A binder for this site has to cover exposed hydrophobic side chains while also satisfying the charged groups and bare backbone around them. The target is an archaeal molybdopterin synthase sulfur carrier subunit, and the binder is an 81-residue miniprotein that meets it with three strands and their loops.

Target sequence: MRVTVRFFAVYRDIAGGKEQQIEFDAHASVETLLEALFRRSPRLRQEIVDDDGNLREYVGVLANGRHVRDLKGLPTPLADGDVVSLFPPVAGGTP

Starting binder: MSKIKELIKEIEKFADENGLVLEYVLEEKDPENPRSFAIVYEEKNPKLVVARGYSEGGEESVIEGLEKVLEKAKEYVKKRQ

All structures here are computed, and each effect on binding is a model's judgment of the interface rather than a measurement. Every design adds mutations to the running best, initially the starting binder, and is compared with it.

Design 1 combines P46V, V49Y, V50S and E56D, and computed binding goes down sharply. In the starting binder, Pro46 rests against target Val10, and Val49 lies along target Pro88, Pro89 and Val90 while hydrogen bonding backbone to backbone with Ala91. Binder Val50 only grazes the target, and Glu56 forms a salt bridge with target Arg66. The variant has no reliable placement, and the loss cannot be assigned to one mutation.

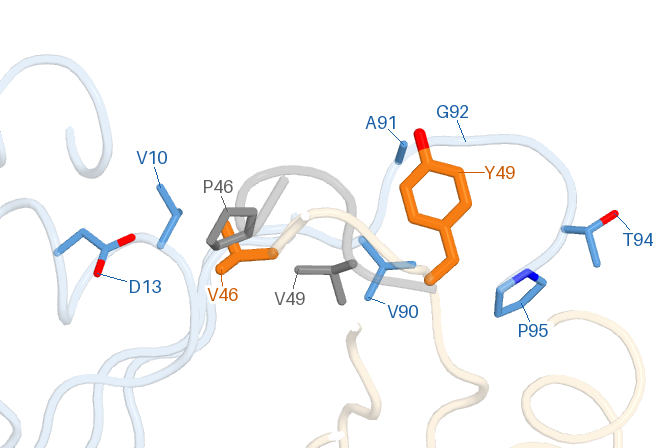
V49Y and P46V near target Val10, Val90 and Ala91, with old side chains in gray, new ones in orange and target residues in blue. The close-ups each come from a single predicted structure, whose polar contacts are dashed; the description keeps to bonds found in a majority of the models.

Design 2 carries Y41L alone, and the modelled interaction gets much weaker. Tyr41, on the binder's second strand, sits against target Ala9. With leucine the model cannot settle on a complex, suggesting that a shorter, branched side chain does not replace the ring's reach or flat face.

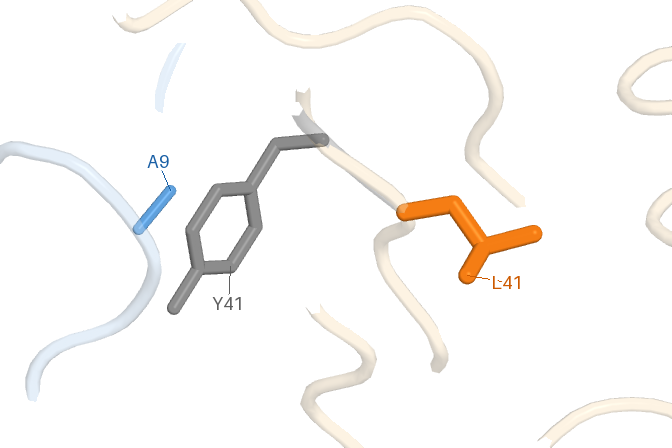
Y41L, overlaid on the earlier pose, beside target Ala9.

Design 3, with E23M, Y41I, K47L and E56D, comes out behind in the prediction. Glu23, on the binder's first strand, touches target Phe8, hydrogen bonds to the Ala9 backbone and forms a salt bridge with Arg12. Methionine cannot supply that polar chemistry. However, the binder residues facing target Ala9, Val10 and Arg66 change too, and the uncertain geometry leaves the cause open.

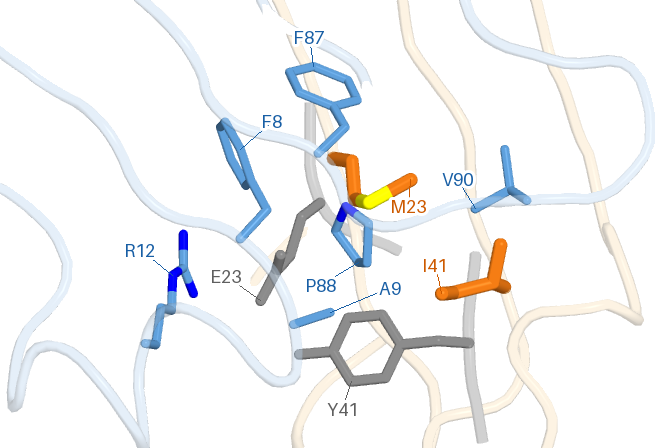
E23M and Y41I with target Phe8, Ala9 and Arg12.

Design 4 brings E23S, F37P, L48I and V50I, for a large predicted loss. Binder Phe37 had covered target Phe8, Leu62 and Phe87 from the second strand, and Leu48 had touched target Ala91. Proline lacks the backbone NH used in strand pairing, and serine lacks glutamate's charge. Either could matter, but no dependable pose emerges to tell us.

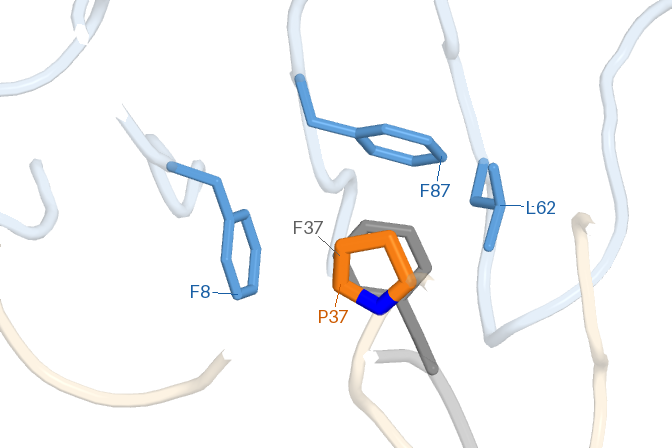
F37P facing target Phe8, Leu62 and Phe87.

Design 5 makes the single mutation R52Q, and computed binding stays about level. Arg52, on the binder's third strand, hydrogen bonds to the backbone of target Tyr58 and Pro88 and leans on Phe87 and Val90. Glutamine keeps only the Val90 contact, so arginine appears dispensable despite its many partners. The starting binder remains the running best.

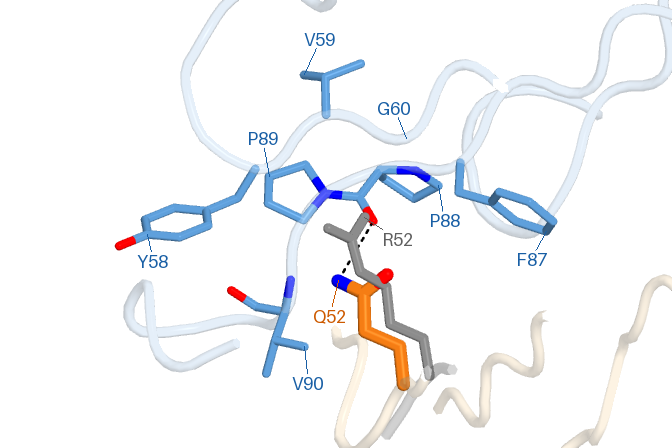
R52Q among target Tyr58, Phe87, Pro88 and Val90.

With E23P, E27Q, V49M and R52M, design 6 falls far behind in the prediction and cannot be placed with confidence. Binder Glu27 had only brushed target Asn64 and Gly65. The mutations at 23 and 52 remove hydrogen-bonding side chains, and the one at 49 lengthens a residue lying against the target's proline-containing loop. Their effects cannot be separated.

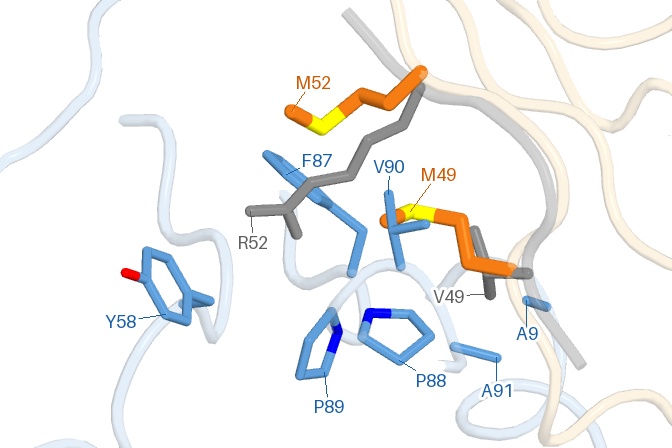
R52M and V49M, overlaid on the earlier pose, near target Tyr58, Pro88 and Val90.

Design 7 has only E23Y, and the modelled interaction weakens greatly. Tyrosine might seem a good neighbor for target Phe8, but it is bulky and offers Arg12 no negative charge. No convincing complex forms, which suggests that an aromatic ring cannot make up for glutamate's polar contacts.

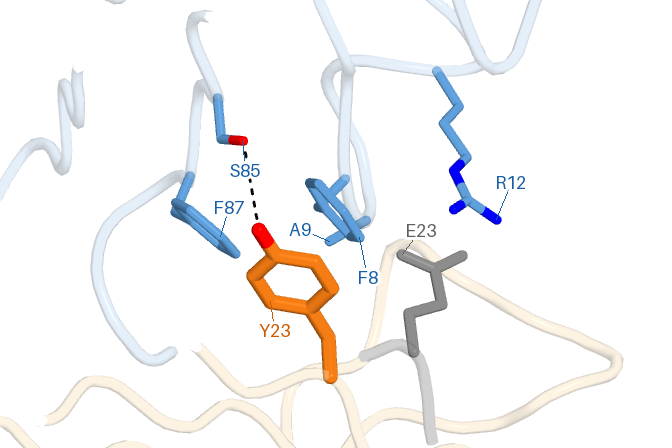
E23Y beside target Phe8, Ala9 and Arg12.

In design 8 the mutation is E23D, and computed binding goes down. Aspartate keeps the salt bridge with target Arg12 and the contact with Phe8, but loses the hydrogen bond to Ala9. Binder Val49 also slips off target Pro89. One methylene shorter, the acid apparently cannot reach both polar partners at once.

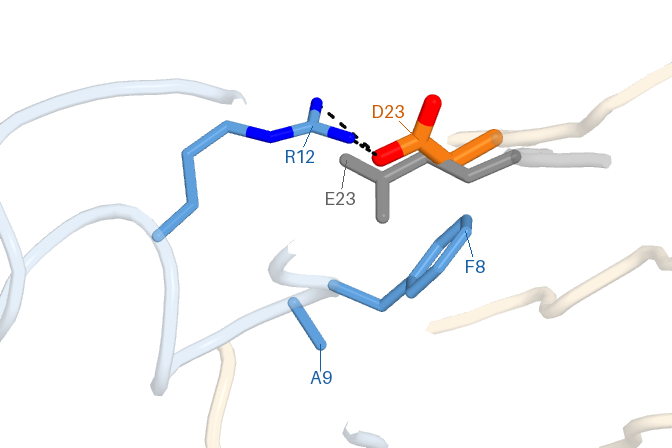
E23D with target Phe8, Ala9 and Arg12.

Design 9 groups E27G, K47E, R52Y and E56M, giving a predicted loss. It gives up the acid that pairs with target Arg66, reverses a charge beside target Val10, and puts flexible glycine and bulky tyrosine into binder strands. The pose is too uncertain to show which change matters.

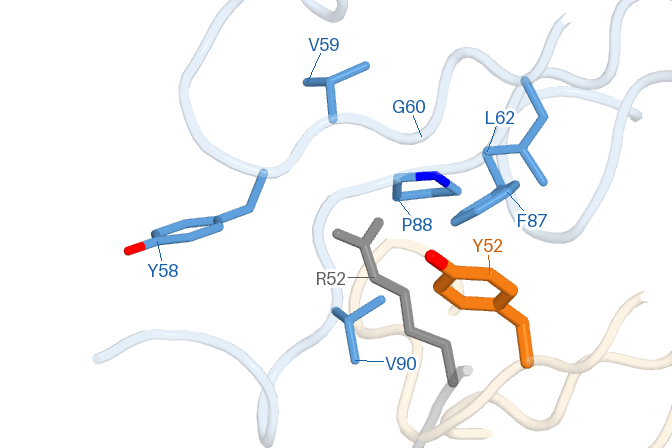
R52Y near target Tyr58, Phe87 and Pro88.

Design 10 combines E27N, K47A, R52Q and K79A, and it comes out ahead in the prediction. Binder Asn27 hydrogen bonds to the backbone of target Asn64, which glutamate had only skimmed. Ala47 still touches target Val10, Gln52 here keeps the backbone hydrogen bonds to target Tyr58 and Pro88, and helical position 79 makes no lasting contact before or after. Elsewhere, binder Tyr54 gains a hydrogen bond to the target His67 backbone and Phe37 reaches target Gly60, while Ile39 loses touch with target Phe8 and Pro88.

R52Q was neutral alone, and Asn27 is a plausible contributor, but no mutation can take sole credit. All four carry forward into the new running best.

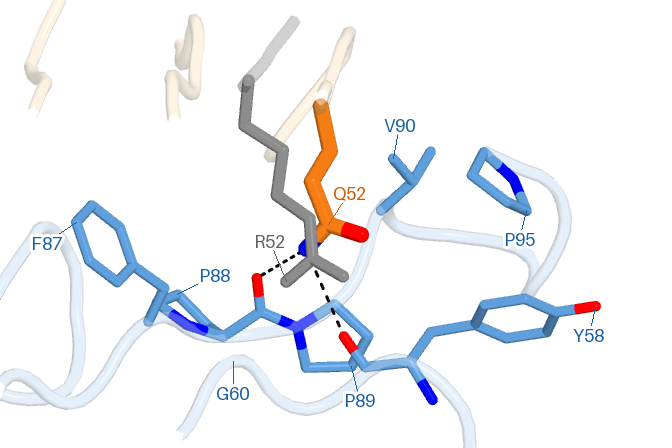
R52Q with target Tyr58, Phe87, Pro88 and Val90.

Design 11 adds E23Q, and computed binding drops steeply. Glutamine preserves the contact with target Phe8 and the hydrogen bond to Ala9, but has no charge to pair with Arg12. Binder Val25 and Ile39 also lose contact with target Phe87. Taken with the aspartate result, this suggests that position 23 needs both charge and length.

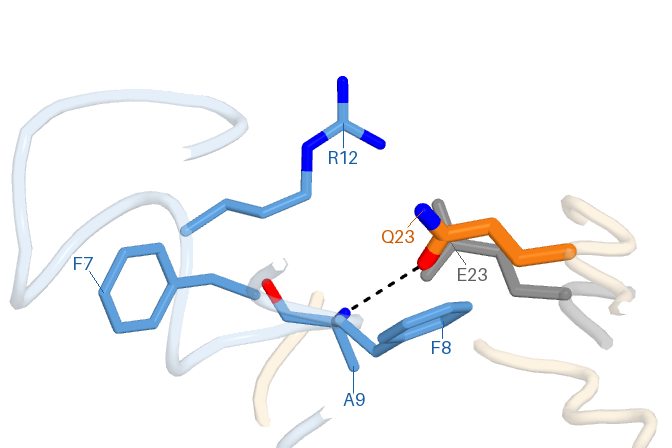
E23Q beside target Phe8, Ala9 and Arg12.

V49W, in design 12, produces a large predicted loss. Valine fits along target Pro88 to Val90 while its backbone pairs with Ala91, and with tryptophan the model finds no trustworthy arrangement. The indole may be too big to let the backbones meet, which would be consistent with the earlier tyrosine and methionine designs.

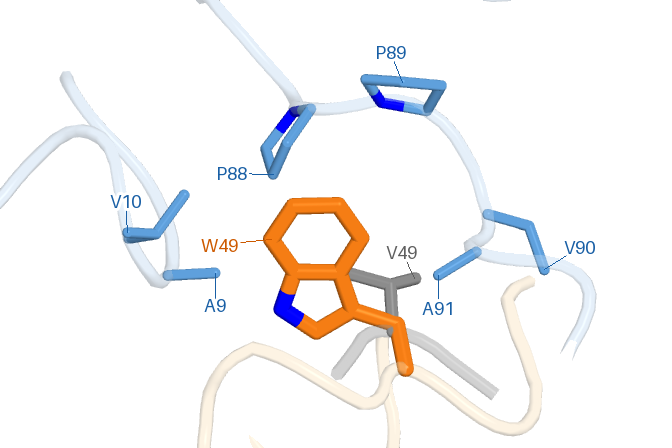
V49W near target Pro88, Pro89, Val90 and Ala91.

Design 13 introduces E23L, and the modelled interaction gets far weaker. Leucine could in principle lie against target Phe8, but its side chain can bond with neither Arg12 nor the Ala9 backbone. As with tyrosine, the binder's position becomes uncertain.

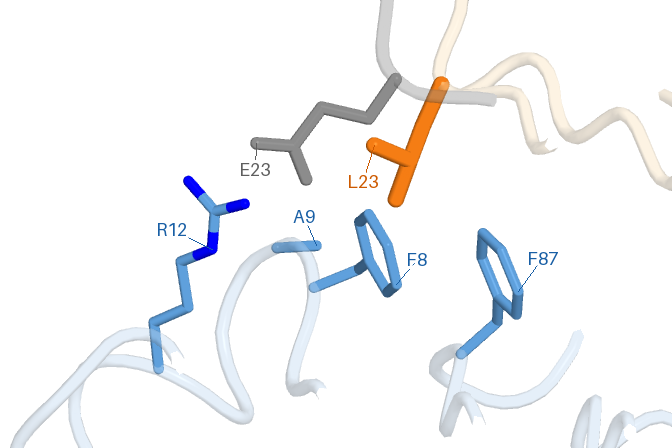
E23L with target Phe8, Ala9 and Arg12.

Design 14 makes the mutation R35A, and computed binding goes up. Arg35, on the binder's second strand, pressed against target Arg66, putting like charges together. Alanine only grazes Gly65 and Arg66, and neighboring binder residues make new contacts: Asn27 with target Gly65, Phe37 with His67, and Asn33 with Arg66 through a backbone hydrogen bond. Relief of both repulsion and crowding is a likely explanation. This becomes the running best.

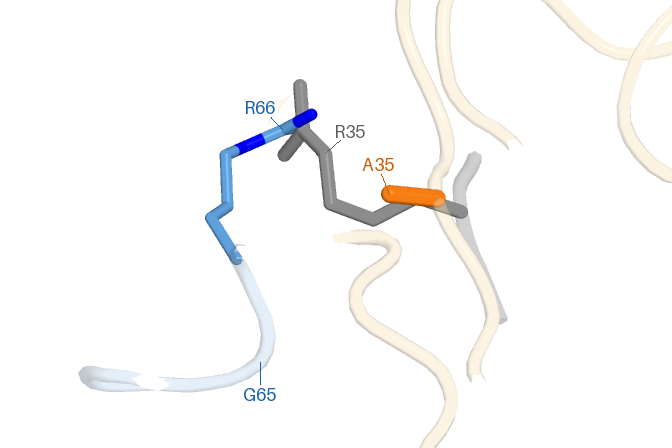
R35A beside target Gly65 and Arg66.

Design 15 changes the same position with A35V and lands well behind in the prediction. Valine brushes target Gly65 and Arg66 much as alanine does, while binder Phe37 loses target His67 and Gln52 picks up target Val90. These small shifts do not explain so large a loss. Since valine is also uncharged, alanine's small size probably matters.

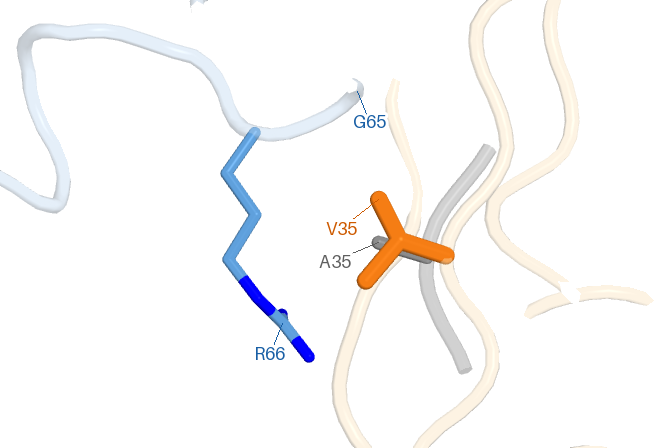
A35V next to target Gly65 and Arg66.

Design 16 carries F37M, and the modelled interaction gets stronger. Phenylalanine touched target Gly60, Leu62, His67 and Phe87. Methionine keeps just Leu62 and Phe87, and binder Tyr54 now also reaches Leu62. The flexible chain may fit this hydrophobic patch better and leave room for its neighbor, so fewer contacts need not be a disadvantage. Met37 joins the running best.

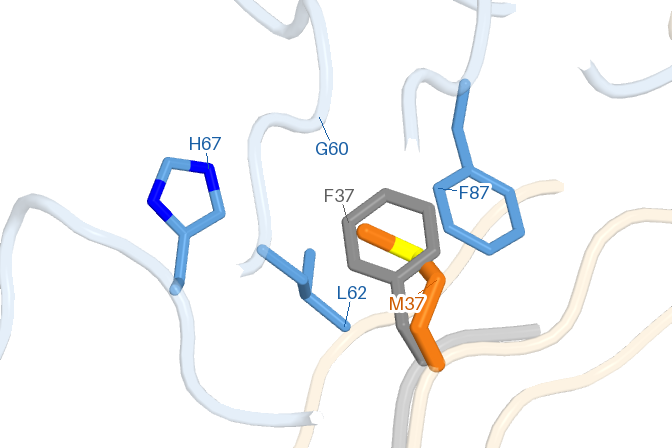
F37M among target Gly60, Leu62, His67 and Phe87.

Design 17, with E32K, leaves computed binding essentially unchanged. Neither side chain in this binder loop makes a persistent contact with the target, which probably explains why reversing the charge matters so little. The mutation is not kept.

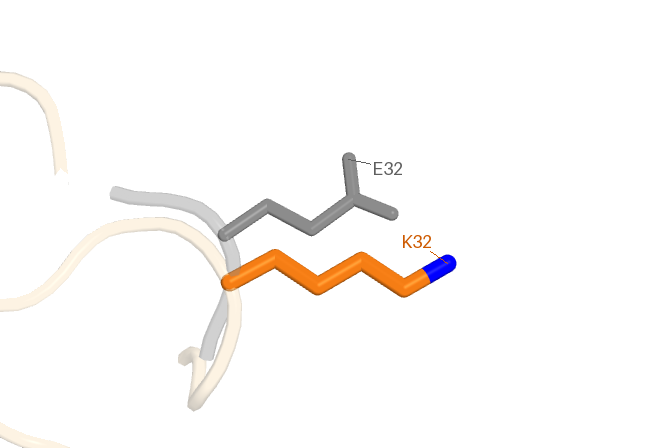
E32K, with no target residue close enough to be drawn.

Design 18 combines E23L, I39L, Y54H and K72R, and the predicted loss is large. Binder Ile39 had rested on target Phe87 and Pro88, Tyr54 had spanned target Leu62, Arg66 and His67, and Lys72 had scarcely reached target Pro95. The new complex is poorly defined. E23L was already damaging alone, so this says little about the other mutations.

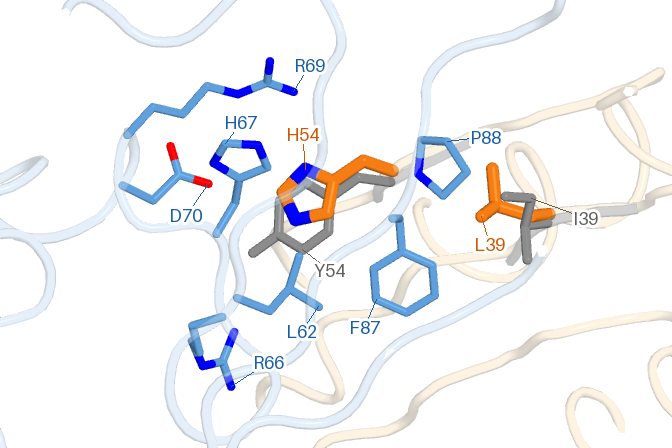
Y54H and I39L, overlaid on the earlier pose, near target Leu62, His67, Phe87 and Pro88.

The best overall is design 16, which carries E27N, R35A, F37M, K47A, R52Q and K79A. Its interface is confidently modelled, and its predicted binding is far stronger than that of the starting binder.

Final binder: MSKIKELIKEIEKFADENGLVLEYVLNEKDPENPASMAIVYEEKNPALVVAQGYSEGGEESVIEGLEKVLEKAKEYVKARQ

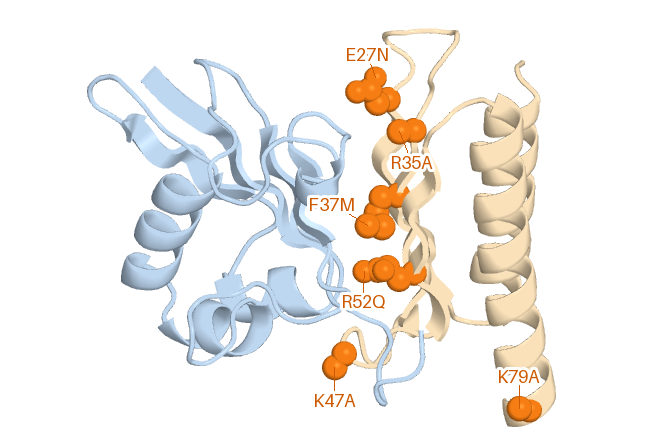
The whole final complex, with the target in pale blue, the binder in pale orange and side chains that differ from the start as orange spheres.

For this target, the predictions favor a hydrophobic center with well-matched polar groups around it. Binder Val25, Met37 and Ile39 cover the patch formed by target Phe8, Leu62, Phe87 and Pro88, with flexible methionine preferred to phenylalanine at 37. Glutamate at 23 is the clearest preference, apparently because it reaches both target Arg12 and the Ala9 backbone. Tyrosine suits position 41 against target Ala9, and compact valine suits 49 beside the target's Pro88 to Ala91 loop.

Around the rim, binder Asn27, Gln52 and Tyr54 hydrogen bond to the target's backbone and Glu56 pairs with target Arg66, though their individual worth is less certain. Position 35, also beside Arg66, does best with small, neutral alanine. The predictions argue against shortening or neutralizing Glu23, putting leucine at 41, placing a bulky ring at 49, and using arginine or valine at 35.